# An antibody interface on a GIY-YIG nuclease family protein

A single tryptophan, set in the last helix, is the landmark of this site on a GIY-YIG nuclease family protein from Pseudomonadota. Around it lie a proline-rich loop and several arginines. The binder is an antibody Fv.

Target sequence: MADPCTLYLVYVETRHTSHPDPSPDLVPLAPGLYLTESSRTRSQLYHALKRRLQPQRLLVAPLADEPKFKGMQAGALAWLRARAR

Starting heavy and light chains: VH: DVQLQESGPSLVKPSQTLSLTCSVTGDPFFYDKWSWIRKFPGNRLEYMGFVRDEEHIYYNPSLKSRISITRDTSKNQYYLDLNSVTTEDTATYYCANYGPRYWGQGTLVTVSA VL: DIVLTQSPATLSVTPGNSVSLSCRASQSVANFLHWYQQKSHESPRLLIKYVSSLVSGIPSRFSGSGSGTDFTLSINSVETEDFGMYFCQQSLSKTLTFGGGTKLEIK

This is the structural model for those sequences.
């Protein structure tokens, strides 16, 4: 059964502190860089992250396809493949 | 942060429907998937499923035709209905966000004649 | 379903000593392995996410390691508040699964 979600790339930079304390739904790629699936629109997700994390910099971008990686934290592709149906 | 609280009956008879409510407070806006998890006697945990903000759902295949998870966004509540229960459904039931990071305190539901 | 097998079932330790708890998966879960603590009459508390990332507020005596199918939770210099149940959990699949738990108790 298909999950009607959009895949997002998220970059988060917070002032003075290391990193957000994300749930397991926010899959780390590198410091400050994440993948997530959400049924929310780009604007909804952006405002949710902004409110929760109060970042100095925030980027939220929908992805059309599975990204390619080199040198990222392990597991993100396996995670994506487990949800591709 | 988010707080979750289960409510509902602690005793249900076999063949009836087990119905529970989870009330969500604090700042839940970030989280879009809301789950039920149960812990059987003997400490086995079973993930039951989730509902999203738009009422899209996922159910553990082992519970497929017996489970319903729904939500009422106006009340910040979501619900578990488990049909046709037996004594094997006796467990502590938790509501939780997906992950999970935040858990309710749990409610013991006993299924007994 | 992905089965997680924890060992030992019970681990007795004197406070101040260090311990390691094992979690083995029936198939690779990549790095999608998390650890929870549950004390009597409490809800589970997330300790470590993604194998080794310590959750904010959790003491640094807790650490995690492993990959694929074999994972370890380590507690350096166990304190009296650490006694209780420990569960591993995988999030690679949509159906989340938990290990059977290890009870950490005072020797």
């Amino acid at each position: 059964m298909a999950d009607p979600c959009t895949l997002y790339l998220v970059y988060v930079e917070t002032r003075h502190t290391s990193h957000p304390d994300p749930s397991p739904d926010l899959v780390p790629l590198a410091p400050g860089l994440y993948l997530t699936e959400s049924s929310r629109t780009r604007s909804q997700l952006y405002h949710a992250l902004k409110r929760r994390l109060q970042p100095q910099r925030l980027l939220v971008a929908p992805l059309a396809d599975e990204p390619k990686f080199k040198g990222m934290q392990a597991g993100a592709l396996a995670w994506l493949r487990a949800r591709a149906r | 942060d988010v707080q979750l609280q289960e409510s509902g009956p602690s005793l249900v008879k076999p063949s009836q429907t087990l119905s529970l409510t989870c009330s969500v407070t604090g700042d839940p806006f970030f989280y879009d998937k809301w789950s039920w998890i149960r812990k059987f006697p003997g400490n086995r945990l079973e993930y039951m499923g989730f509902v999203r903000d738009e009422e899209h759902i996922y159910y553990n295949p082992s519970l497929k035709s017996r489970i319903s998870i729904t939500r009422d966004t106006s009340k910040n509540q979501y619900y578990l209905d488990l049909n046709s229960v037996t004594t094997e459904d006796t467990a502590t039931y938790y509501c939780a966000n997906y992950g999970p990071r935040y858990w309710g305190q749990g409610t013991l539901v006993t299924v007994s004649a | 379903d992905i089965v997680l097998t924890q060992s030992p079932a019970t681990l007795s330790v004197t406070p101040g000593n260090s311990v390691s708890l094992s979690c083995r998966a029936s198939q690779s879960v990549a790095n999608f392995l998390h650890w929870y603590q549950q004390k009597s009459h409490e809800s589970p508390r997330l300790l470590i996410k993604y194998v080794s990332s310590l959750v904010s507020g959790i003491p640094s005596r807790f650490s995690g390691s492993g990959s694929g199918t074999d994972f370890t939770l380590s507690i350096n210099s166990v304190e009296t508040e650490d006694f209780g149940m420990y569960f591993c959990q995988q999030s690679l699949s949509k159906t989340l699964t938990f290990g059977g738990g290890t009870k950490l108790e005072i020797k």

All structures and outcomes here are computed, with each effect obtained by comparing predicted interfaces rather than by measurement. H: and L: mark the antibody's heavy and light chains, and target residues have no prefix. Numbering is sequential along each chain. Each variant is compared with the template, the best design so far.

## The helical surfaces around W79 and R52

The first variant combines H:F29->I, L:V55->I and L:L92->M, and is predicted to bind more weakly. In the template, H:F29 rests on A48 and R51, while L:V55 only grazes D21. L:L92 covers A78, W79 and A82, and its backbone hydrogen-bonds to R83. All three swaps keep hydrophobicity but change shape. The variant has no reliable pose, and no single swap can be blamed.

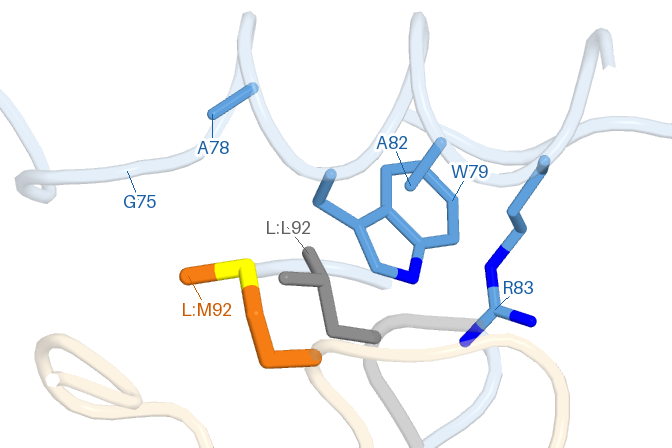
L:L92->M near target A78, W79, A82 and R83, with the old side chain gray, the new one orange and the target's residues blue. These views use one predicted model apiece and draw its polar contacts as dashes; a bond that most other predictions lack is treated as absent in the text.

H:Y31->L, alone, is predicted to be deleterious. This CDR-H1 tyrosine only brushes S23, R40 and R52, and the leucine variant cannot be placed confidently. Such light contacts explain little, although the ring may support the loop's shape.

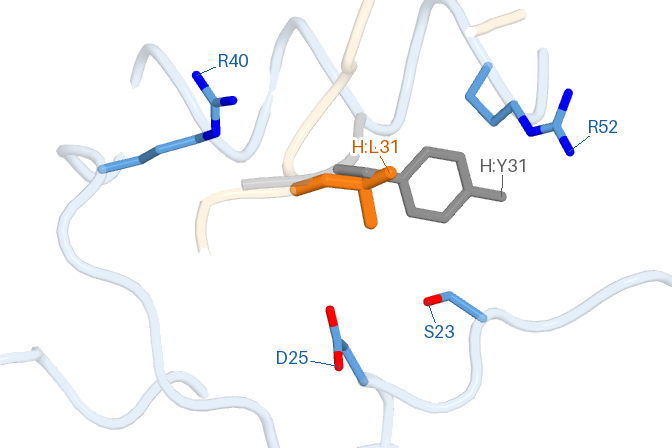
H:Y31->L near target S23, D25, R40 and R52.

Together, L:F32->V, L:S56->R and L:L92->D give a large predicted loss. L:F32 lies against V27, G75 and W79, whereas L:S56 scarcely reaches D21. The new pose is uncertain, but shrinking one side chain beside W79 and charging another plausibly spoils a nonpolar patch.

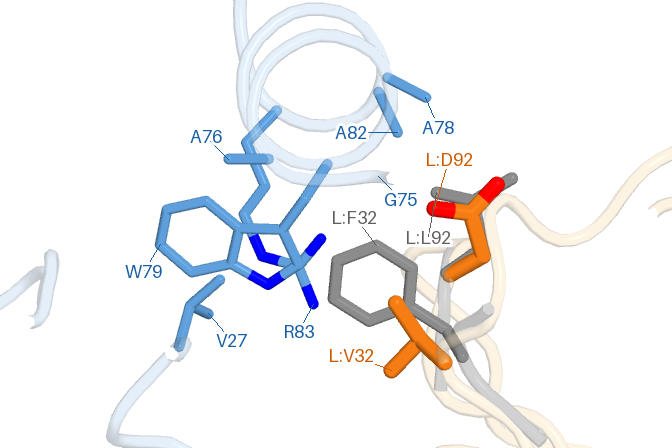
L:F32->V and L:L92->D, laid onto the earlier pose, near target V27, G75, A78, W79 and A82.

The combination H:F29->M, H:F30->Y and H:Y98->R is predicted to impair binding severely. The template's phenylalanines cover the helix from A48 to R52, and H:Y98 in CDR-H3 leans on D25. Arginine could pair with D25, but would also approach R52 and R83. Without a dependable pose, the cause stays open.

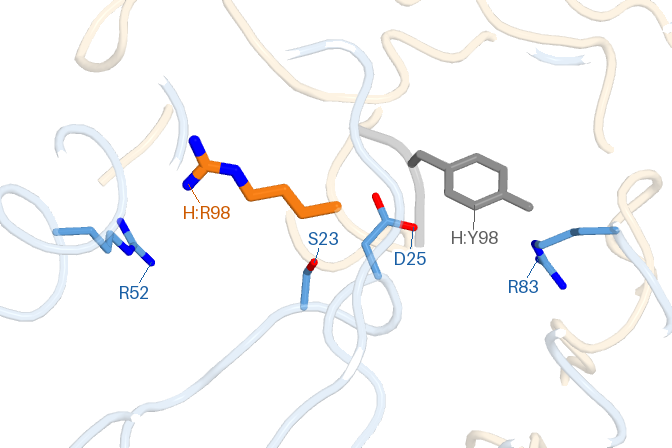
H:Y98->R, laid onto the earlier pose, near target S23, D25, R52 and R83.

With H:D27->E, H:F30->I and H:Y31->E, the model predicts weaker binding. The longer acid at H:27 keeps the salt bridge to R51. H:I30 shifts from the phenylalanine's footprint on A48, L49 and R52 to S23, L26, L45 and L49, while H:F29 picks up L49 and R52. H:E31 merely grazes R40. The loop repacks without benefit, though the swaps' effects cannot be separated.

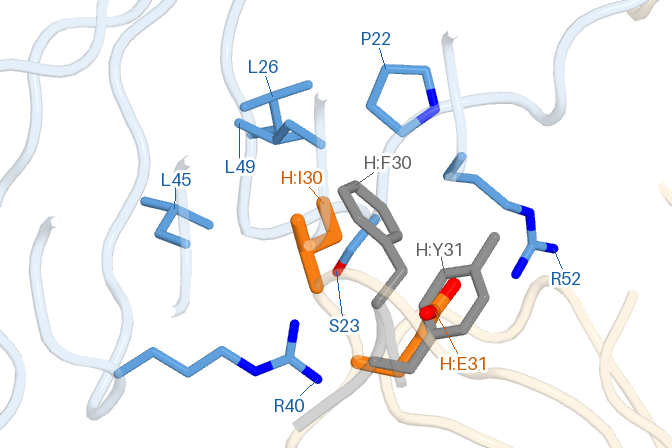
H:F30->I and H:Y31->E near target S23, L26, R40, L45, L49 and R52.

On its own, L:F32->M is predicted to be strongly deleterious. No trustworthy pose remains to replace the ring's packing on V27, G75 and W79. Methionine is hydrophobic but flexible, so this surface probably needs phenylalanine's flat, rigid shape.

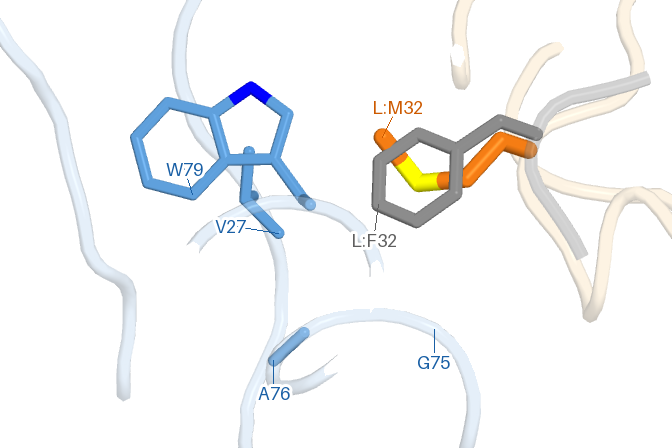
L:F32->M near target V27, G75, A76 and W79.

## CDR-H2 and the surface around D3 and R40

A variant carrying H:R52->K, H:D53->I and L:F32->Y is predicted to bind much more weakly. In the template, H:R52 forms a salt bridge with target D3, and H:D53 with R40. Lysine keeps its charge with less reach, isoleucine cannot pair with R40, and tyrosine brings a hydroxyl to the W79 patch. Any of these could matter, and the new pose is unresolved.

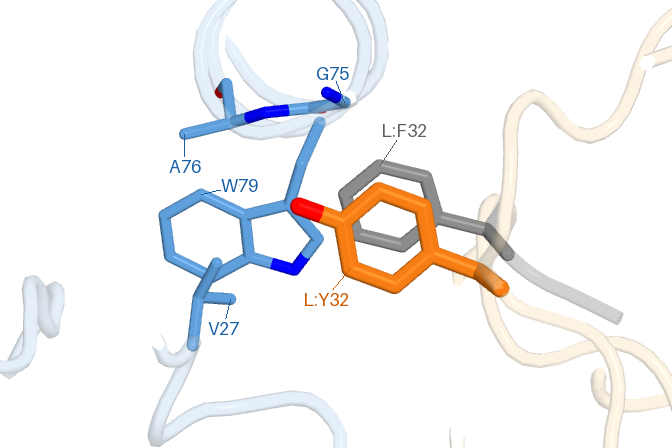
L:F32->Y near target V27, G75, A76 and W79.

H:E54->N is predicted to improve binding. The glutamate has no steady partner, whereas asparagine hydrogen-bonds to the backbone of P4. An amide suits exposed backbone, and shedding a negative charge near D3 may also help. This variant becomes the template.

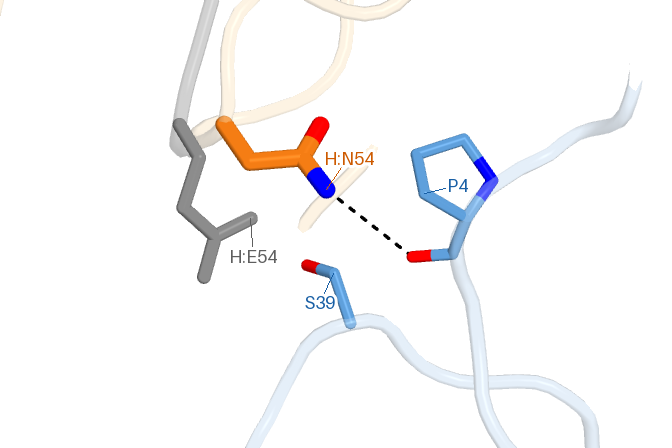
H:E54->N near target P4 and S39.

Next door, H:D53->S yields a predicted gain. A salt bridge to R40 gives way to a hydrogen bond from serine. H:D32 settles against S38 and S39 and leaves its unfavorable position near D25, while L:H34 meets P24. The smaller, neutral residue may let its neighbors fit better, outweighing the lost charge pair. The serine is carried forward.

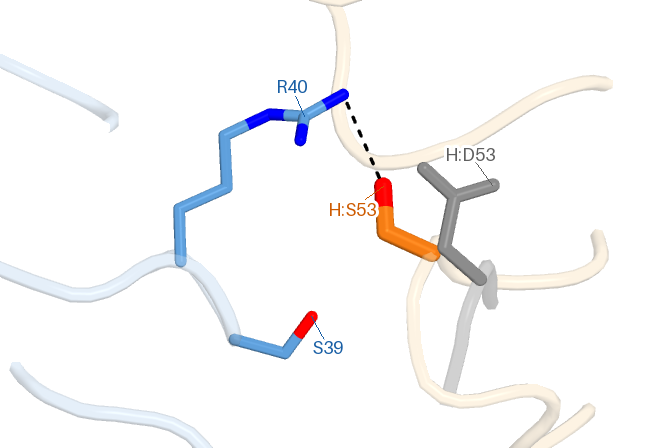
H:D53->S near target S39 and R40.

## CDR-L3 and the last helix

L:S93->T is predicted to impair binding sharply. Both residues make only glancing contact with R83, so the local contacts do not explain the result. Elsewhere, packing on S38, S23 and P24 is lost, although H:Y31 gains a hydrogen bond to R52. The branched side chain may disturb CDR-L3 and shift the whole Fv.

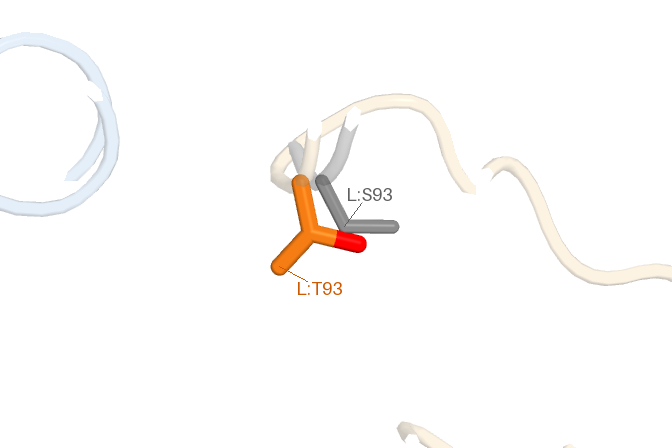
L:S93->T, with no target residue close enough to be drawn.

For L:L92->V, too, the predicted loss is large. Leucine spans A78, W79 and A82, with a backbone hydrogen bond to R83, but valine just reaches A82. The distant bond from H:N54 to P4 also disappears. Leucine's reach and shape seem to matter, consistent with the earlier methionine and aspartate variants.

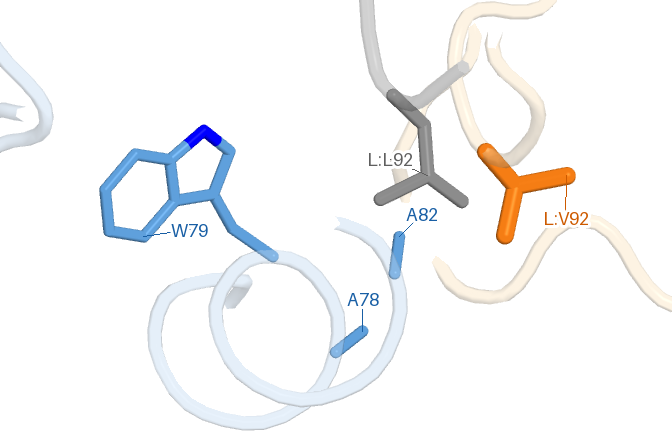
L:L92->V near target A78, W79 and A82.

## The first CDRs and their helical partners

The swap H:F29->N is predicted to weaken binding. In this template the ring lies on Q44. Asparagine retains the backbone hydrogen bond to R40 but gives up that packing, apparently with nothing in return. Contacts with S38, S23 and P24 also fade.

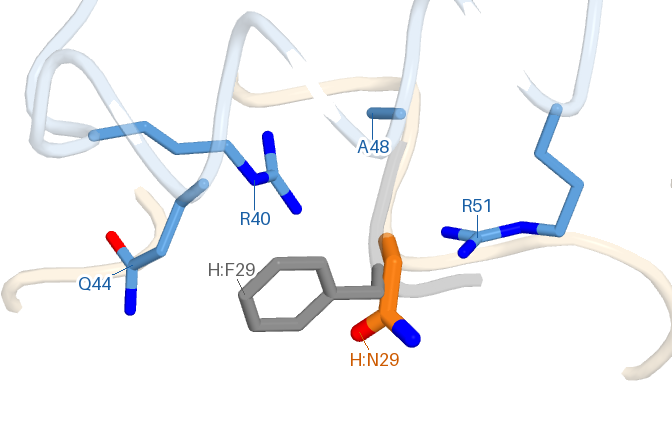
H:F29->N near target R40, Q44, A48 and R51.

The set H:F29->D, L:A30->Y and L:K94->R is predicted to be beneficial. H:D29 keeps the bond to R40 and adds a salt bridge to R51, which neutral asparagine cannot make. Where L:A30 hardly meets G75 and A78, tyrosine covers both and A74, small residues that leave room for a ring. L:R94 preserves lysine's salt bridge to D3.

Elsewhere, H:F30 gains L26 and L45, and H:K33 bonds to the backbone of E37, while L:N31 loses its bond to A74. No swap can be credited alone, and all three enter the template.

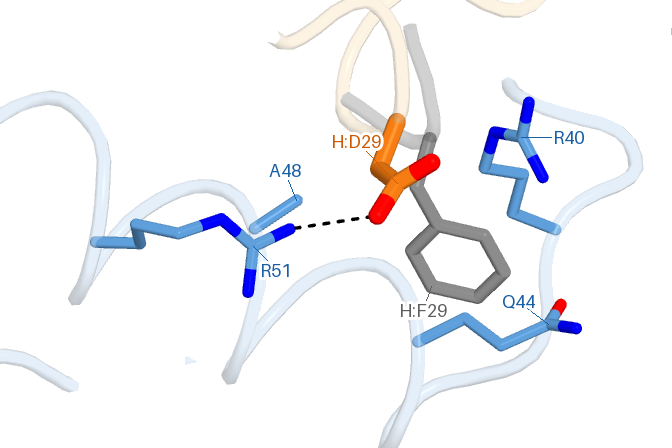
H:F29->D near target R40, Q44, A48 and R51.

H:D32->S brings a predicted loss. Aspartate sits against S38 and S39, hydrogen-bonding to both the backbone and side chain of S39. Serine only skims R40. The H:D29 bridge to R51 and the H:F30 packing on L26 and L45 also vanish, suggesting that the carboxylate holds CDR-H1 in place.

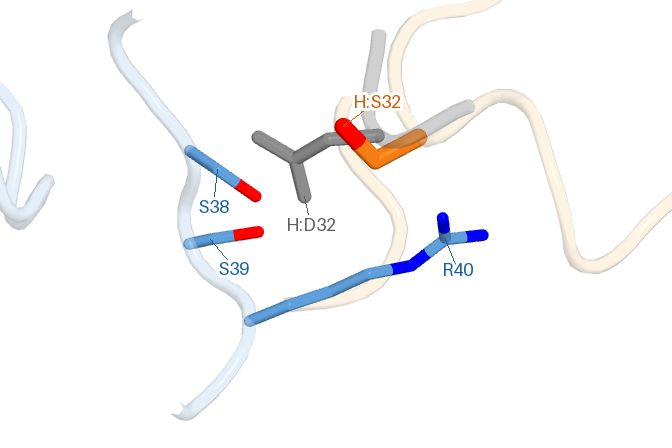
H:D32->S near target S38, S39 and R40.

H:Y31->F is predicted to be neutral. The backbone bond to R40 persists, and packing on R52 passes from H:Y31 to H:F30, which leaves L26 and L45. Given the earlier leucine result, the ring appears more important than its hydroxyl. The template keeps tyrosine.

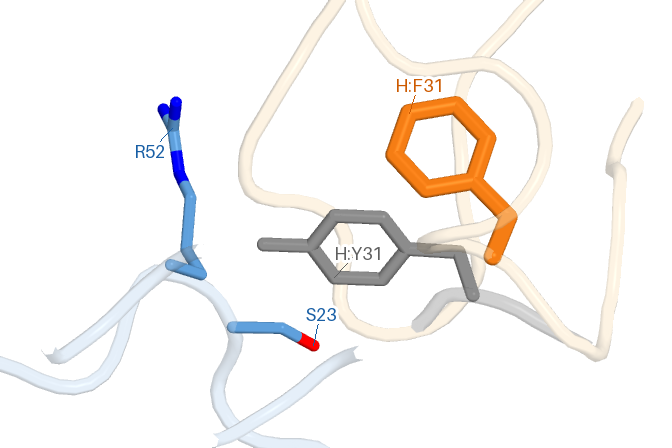
H:Y31->F near target S23 and R52.

## The whole interface

The best design carries H:F29->D, H:D53->S, H:E54->N, L:A30->Y and L:K94->R. It has a confidently modelled interface and is predicted to bind far more tightly than the starting antibody.

Final heavy and light chains: VH: DVQLQESGPSLVKPSQTLSLTCSVTGDPDFYDKWSWIRKFPGNRLEYMGFVRSNEHIYYNPSLKSRISITRDTSKNQYYLDLNSVTTEDTATYYCANYGPRYWGQGTLVTVSA VL: DIVLTQSPATLSVTPGNSVSLSCRASQSVYNFLHWYQQKSHESPRLLIKYVSSLVSGIPSRFSGSGSGTDFTLSINSVETEDFGMYFCQQSLSRTLTFGGGTKLEIK

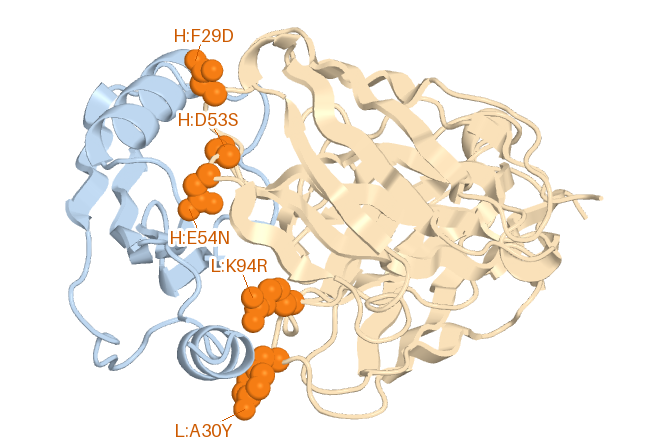
The final complex, with the target pale blue, the binder pale orange and the side chains that differ from the start as orange spheres.

The predictions favor close nonpolar packing around W79, with phenylalanine at L:32 and leucine at L:92. The best design adds tyrosine at L:30 over A74, G75 and A78, and keeps H:F30 on the target's leucines, though neither was tested alone.

On the polar side, they favor aspartate at H:32 for S39, serine at H:53 for R40, asparagine at H:54 for the P4 backbone, and an aromatic ring at H:31. The best design also sets acids at H:27 and H:29 against R51, and bases at H:33, H:52 and L:94 against the acidic group of D3, D25 and E37.

The predictions argue against shorter or more flexible side chains beside W79, threonine at L:93, an unpaired acid at H:54, and giving up the ring at H:29 without gaining a new interaction.